Designing a nanobody against a carrier domain-containing protein from Pseudomonadota

Target sequence: MRKVIESVFLEVFKREADGDPLPDITETMILLDSGLDSLGFAILVVELEGRLGFDPFSLSEEAFYPQTFGEFIEFYEKNKP

Starting nanobody, numbered sequentially along the chain: EVQLLESGGGEVQPGGSLRLSCAASGFTDDIDLMSWYRQAPGKQREWVSTILLGVLTNYAESVKGRFTISRDNAKNTLYLQMSSLRAEDTAVYYCAKFVVDKDTDGVLVIKMYWGQGTLVTVKP

In silico complex, binder last:
Amino acid sequence: MRKVIESVFLEVFKREADGDPLPDITETMILLDSGLDSLGFAILVVELEGRLGFDPFSLSEEAFYPQTFGEFIEFYEKNKP
Amino acid sequence: EVQLLESGGGEVQPGGSLRLSCAASGFTDDIDLMSWYRQAPGKQREWVSTILLGVLTNYAESVKGRFTISRDNAKNTLYLQMSSLRAEDTAVYYCAKFVVDKDTDGVLVIKMYWGQGTLVTVKP
Repeated sequence: MRKVIESVFLEVFKREADGDPLPDITETMILLDSGLDSLGFAILVVELEGRLGFDPFSLSEEAFYPQTFGEFIEFYEKNKP
Repeated sequence: EVQLLESGGGEVQPGGSLRLSCAASGFTDDIDLMSWYRQAPGKQREWVSTILLGVLTNYAESVKGRFTISRDNAKNTLYLQMSSLRAEDTAVYYCAKFVVDKDTDGVLVIKMYWGQGTLVTVKP
């Protein structure tokens, strides 16, 4: 799952952060320092739903505050059907 | 005071069609990201389809080619056109809104809001 999330992130990044160098994707990368804004992350969520066939946000009753890329991936892995 | 109100559910024969509607109100975010989910008896709620900004759409494989998601910005309404319905499509269908934003500390926030659901029954 991690490789799929990384791949989709890079695809969205190339479209939305045009001209910026590709980030070094690490577990500690801060999501809002990645070059994507809130709309970019909305696009990422939609693309991941299509690629994975699920999303983890429908299984949680609380707002989710991922700070790092590792936290974002962990949420998907923890809530995999 | 946000609100999502689904309508259009009912009973239909296999191969039939239904159109679900969801009226949205009270949301102030400018990222229009909405979805349909469904929950069959005894099963987990599952993703059906999502639309972003009225144009970017995705579908679960089980409904692709049979269901169409759409958005009417003037009426602030989300639609799901369902066709070629099957017994396995029987479920309570939920309208959902993703809010994707950042808090005052600049941390990404993702929260889902849900409607009450509308029942779709496909009978033999």

All structures and binding effects described here are computed rather than measured.

Step 1. The binder mutation V107T leaves predicted affinity essentially unchanged. In CDR3, valine lies against target Y65 and Q67, while the similarly sized but more polar threonine keeps only Y65. The Q67 contact appears to matter little, and the starting design remains the baseline.

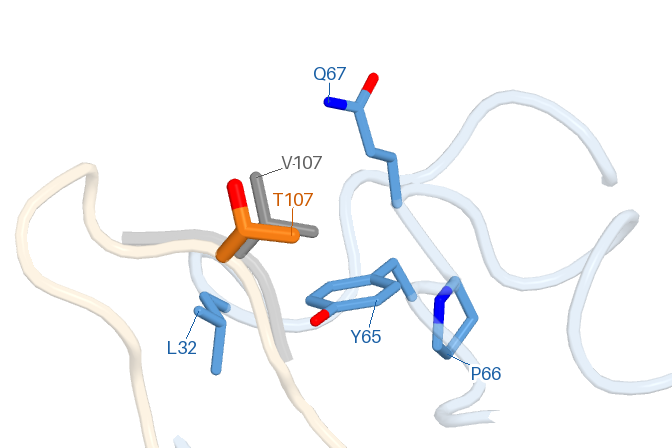
V107T is shown with the old side chain in gray, the new one in orange, and target L32, Y65, P66 and Q67 in blue. Dashes in these pictures mark polar contacts in a single prediction; the description keeps to bonds found in a majority of the models.

Step 2. With L33H+N58I, predicted affinity decreases sharply, and the pair is dropped. Position 33 in CDR1 shifts from target A42 to V45 and V46, placing a polar ring against nonpolar side chains. In CDR2, isoleucine still touches target V46 but loses asparagine's hydrogen bond to its backbone. Either change could be costly.

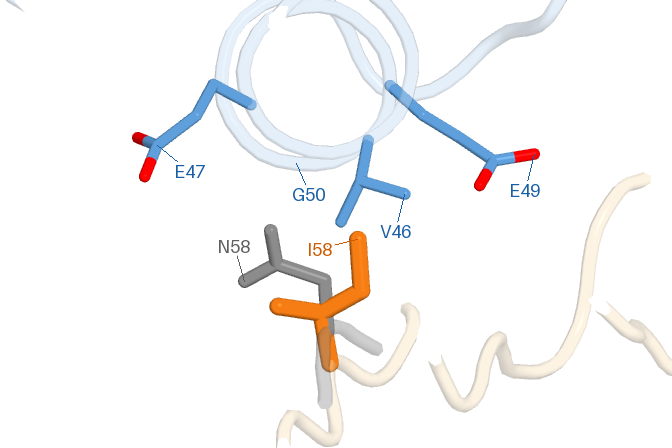
N58I is shown beside target V46, E47, E49 and G50.

Step 3. D101Y+L108A, both in CDR3, decreases predicted affinity and is not kept. D101 only grazes target S38, and tyrosine finds no stable partner. L108 rests against target L32 and F41, whereas alanine reaches only L32. Lost hydrophobic contact is the likelier cause, though the mutations are not tested separately.

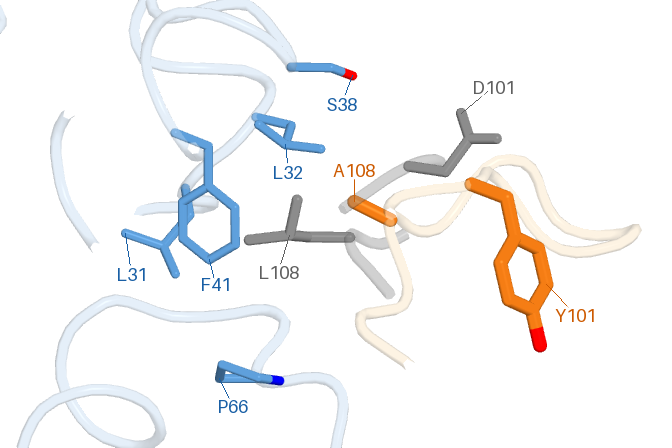
D101Y+L108A appears with target L31, L32, S38, F41 and P66.

Step 4. D101T+M112R brings a large decrease in predicted affinity, so the baseline stands. Position 101 still only brushes target S38. Further along CDR3, arginine gives up methionine's contacts with target F57 and S58 for salt bridges to E49 and D55. These may not repay the lost packing and the cost of removing water from a charge.

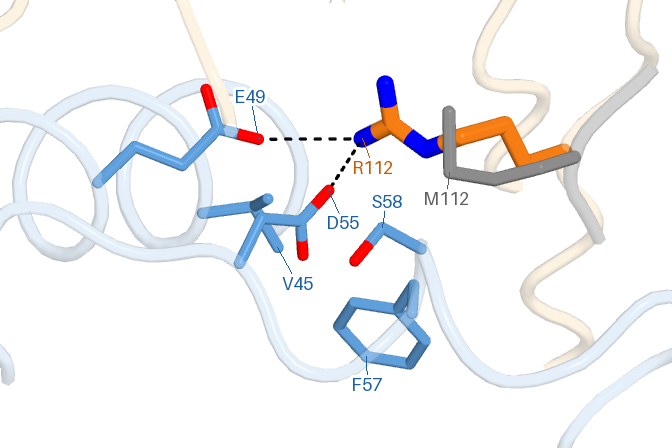
M112R is drawn among target V45, E49, D55, F57 and S58.

Step 5. N58R increases predicted affinity and becomes the baseline. This CDR2 position loses its hydrogen bond to the backbone of target V46, but stays against V46 and G50 and gains a salt bridge to E47. Arginine probably suits the site because its long stem preserves the packing while its charged tip reaches the acid.

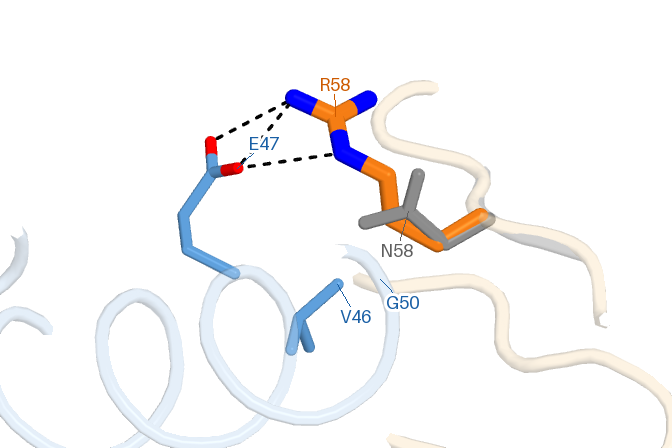
N58R is shown with target V46, E47 and G50.

Step 6. Adding L33M+V100I increases predicted affinity, and both mutations are carried forward. Methionine keeps leucine's contact with target A42 and extends to V45 and V46, which histidine also reaches in step 2, but with a polar ring. In CDR3, isoleucine retains target F41 and A42 and exchanges S38 for V45. Fuller nonpolar coverage of this helix plausibly explains the gain, though neither mutation can be credited alone.

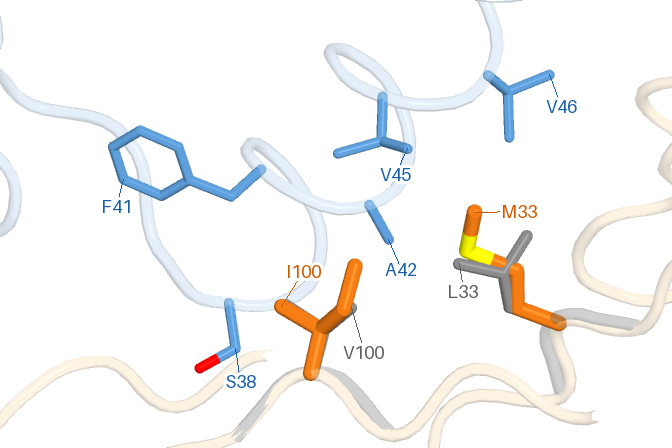
L33M+V100I appears alongside target S38, F41, A42, V45 and V46.

Step 7. For L52M+L108Y, predicted affinity decreases steeply, and the baseline is retained. Beforehand, L52 in CDR2 nestles among target L39, A42, I43 and V46, and binder L108 meets target L32 and F41. The variant cannot be placed reliably on the target, so there are no new contacts to interpret. Tyrosine may be too bulky, or methionine may fit less well than leucine.

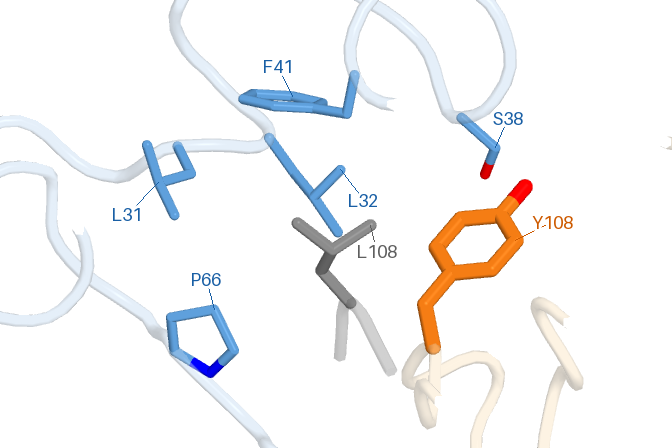
L108Y is overlaid on the baseline's pose, near target L31, L32, S38, F41 and P66.

Step 8. L56K+M112H strongly decreases predicted affinity and is discarded. In CDR2, lysine keeps leucine's contact with target V46 and pairs with E47, but also approaches the positive R15. Histidine at 112 keeps target F57 and S58 and adds a hydrogen bond to D55, while binder Y37 loses its hydrogen bond to target E49. Charge repulsion, polarity beside F57 or the lost bond could each contribute.

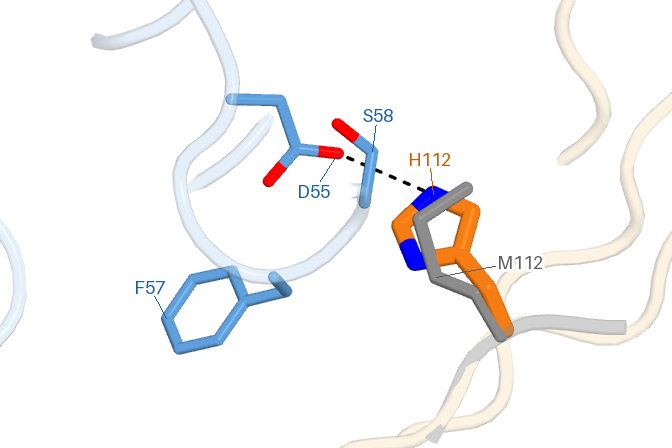
M112H is shown next to target D55, F57 and S58.

Step 9. After D103T+I110L in CDR3, predicted affinity is about the same, and neither mutation is adopted. Threonine settles against target Y65, which aspartate hardly reaches. Leucine keeps the contact with target F57 and the backbone-to-backbone hydrogen bond with F64, and adds P66. Binder M112 meanwhile loses target S58, which may offset these gains.

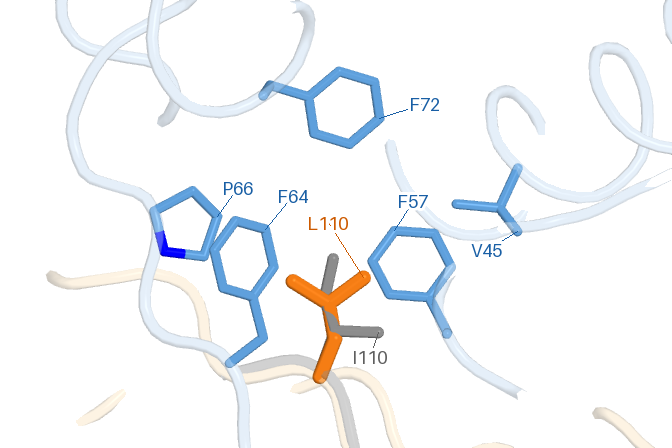
I110L is drawn with target V45, F57, F64, P66 and F72.

Step 10. L52Y alone produces a large decrease in predicted affinity, so leucine stays. Of target L39, A42, I43 and V46, which surround the leucine, tyrosine touches only I43. Binder framework residue W47 also loses its hydrogen bond to target E49. The rigid ring seems to fit this patch poorly and to disturb its neighbors.

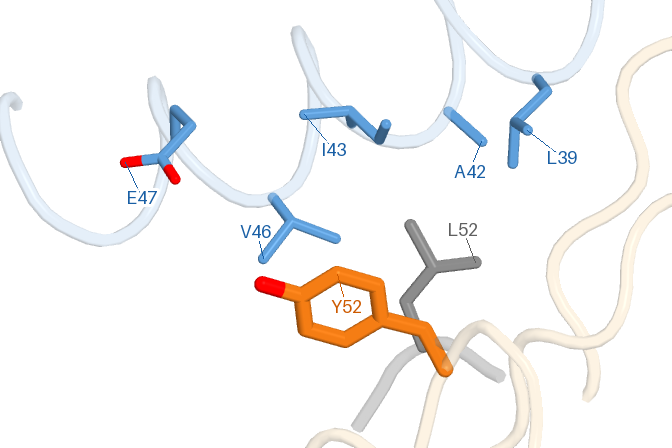
L52Y appears with target L39, A42, I43, V46 and E47.

Step 11. With F98W+M112L, predicted affinity increases, and this CDR3 pair joins the baseline. Tryptophan retains phenylalanine's contacts with target V45 and F57 and touches D55 in place of E49. Leucine meets target F57 and S58 just as methionine does, while binder I100 loses target F41. A broader ring and a less flexible nonpolar neighbor may fit better around F57, but their separate effects are unknown.

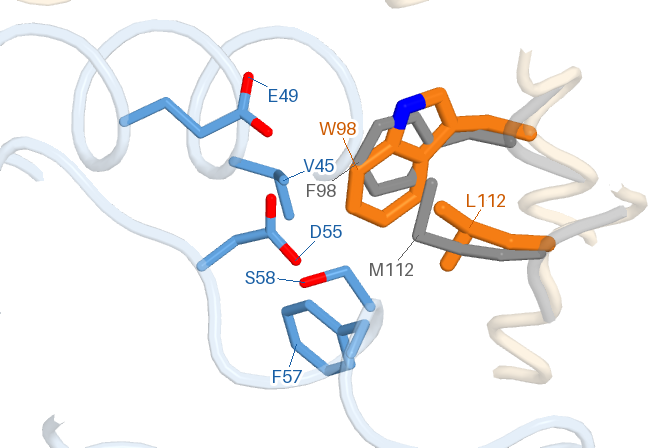
F98W+M112L is shown among target V45, E49, D55, F57 and S58.

Step 12. I100H+K111Y decreases predicted affinity and is set aside. Histidine touches target A42 as isoleucine does, but is more polar. At 111 in CDR3, tyrosine stays against target A63 and loses lysine's hydrogen bond to the E61 backbone. Either the added polarity or the missing bond might account for the result.

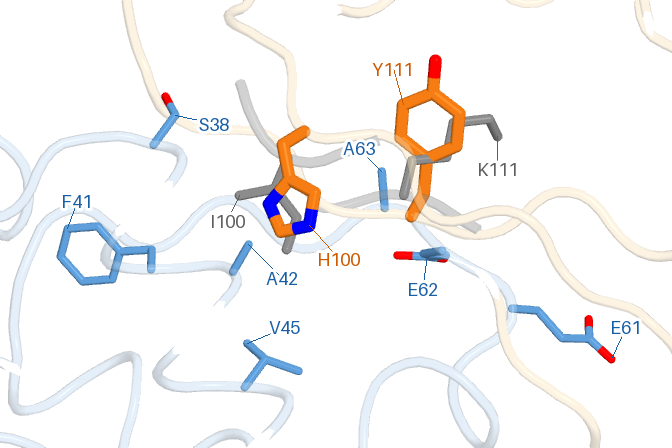
I100H+K111Y is drawn with target residues including F41, A42, V45, E61 and A63.

Step 13. On making L108K, predicted affinity decreases greatly, and the baseline holds. Leucine covers target L32 and F41, whereas the lysine variant yields no trustworthy model of the complex. A charge is probably unwelcome on this hydrophobic patch. A preference for leucine also fits the alanine and tyrosine variants, although those carry other mutations.

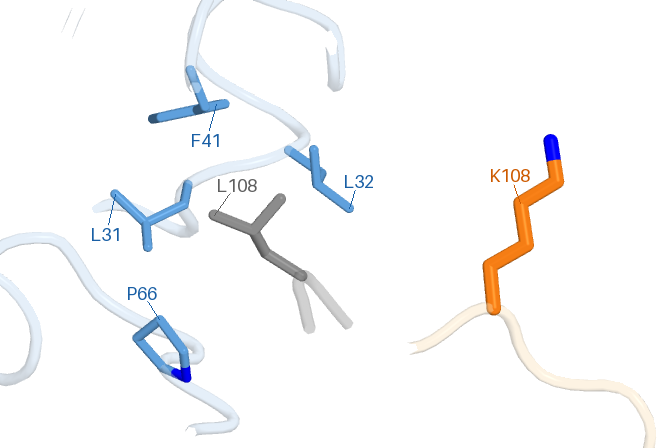
L108K is superimposed on the baseline's pose, beside target L31, L32, F41 and P66.

Step 14. R58L+W98K sharply decreases predicted affinity and is not carried forward. Leucine keeps target V46 and G50 but forfeits the salt bridge to E47. Lysine still touches target V45 and F57 and forms salt bridges with E49 and D55, yet lacks tryptophan's broad nonpolar face. As in step 4, pairing with these acids seems unable to make up for what is lost.

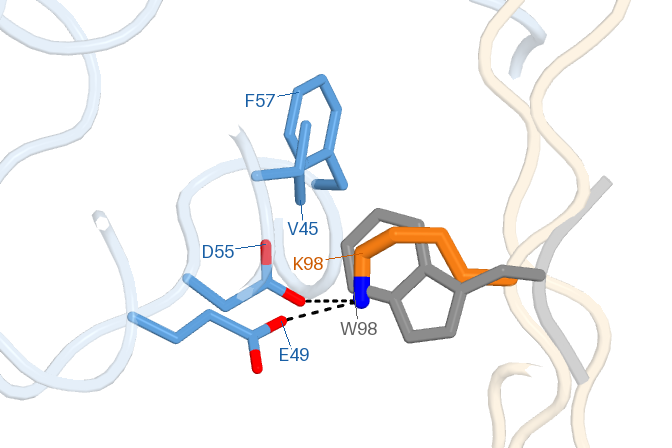
W98K is shown near target V45, E49, D55 and F57.

Step 15. D103I+V109R makes little difference to predicted affinity, leaving the baseline in place. In CDR3, isoleucine makes fuller contact with target Y65 than aspartate does, and arginine adds target A63 to valine's contact with Y65. Elsewhere, binder L108 gains a backbone hydrogen bond with target P66, while binder R58 comes close to the like-charged target R15. These effects may cancel.

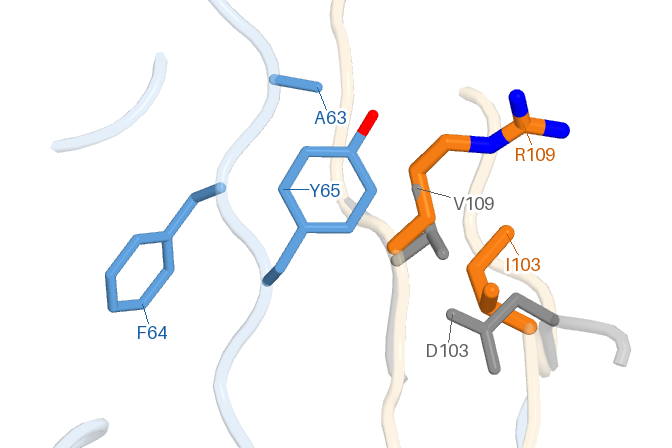
D103I+V109R appears beside target A63, F64 and Y65.

Step 16. When V107T is made on the current baseline, predicted affinity holds roughly steady, and valine is retained. Threonine again keeps target Y65 and loses Q67, supporting the inference that the Q67 contact contributes little.

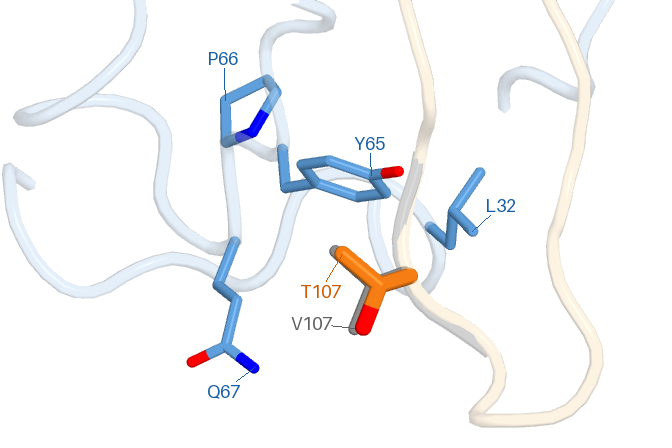
V107T is drawn with target L32, Y65, P66 and Q67.

The best design overall is the baseline from step 11, carrying L33M+N58R+F98W+V100I+M112L. Its predicted affinity is far higher than that of the starting nanobody, and its interface is modelled with confidence.

Final sequence: EVQLLESGGGEVQPGGSLRLSCAASGFTDDIDMMSWYRQAPGKQREWVSTILLGVLTRYAESVKGRFTISRDNAKNTLYLQMSSLRAEDTAVYYCAKWVIDKDTDGVLVIKLYWGQGTLVTVKP

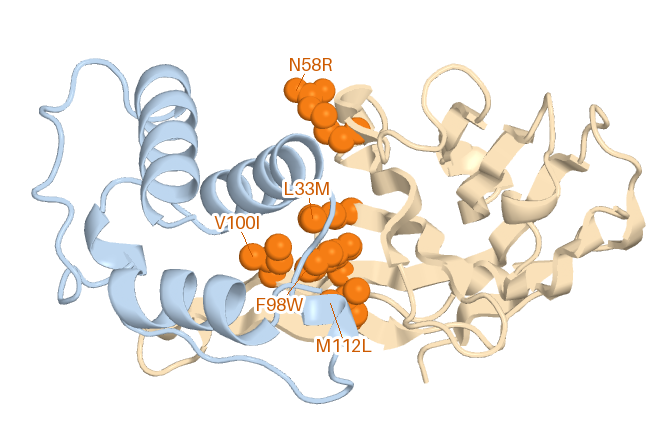
The whole final complex shows the target in pale blue and the binder in pale orange, with side chains that differ from the start as orange spheres.

Against this target, the predictions favor well-fitted nonpolar side chains along the helix bearing L39, F41, A42, I43, V45 and V46. On the binder, that means methionine at 33, isoleucine at 100, and leucine at 52 and 108, with single mutations giving the clearest support for the leucines. Around target F57, they favor tryptophan at binder position 98 together with leucine at 112.

The favored polar contacts are the salt bridge from binder R58 to target E47 and, presumably, the hydrogen bonds retained from the start. These link binder Y37, W47 and T50 to target E49, and the backbone of binder I110 to that of target F64. Binder positions 103, 107, 109 and 110 tolerate the substitutions tried, without predicted gain.

The predictions argue against tyrosine at binder position 52 and lysine at 108. With less certainty, because the mutations come in pairs, they also disfavor alanine or tyrosine at 108, lysine at 56, aliphatic residues at 58, and histidine or positively charged residues at the nonpolar positions 33, 98, 100 and 112. A new salt bridge looks most useful where it leaves the existing hydrophobic packing intact.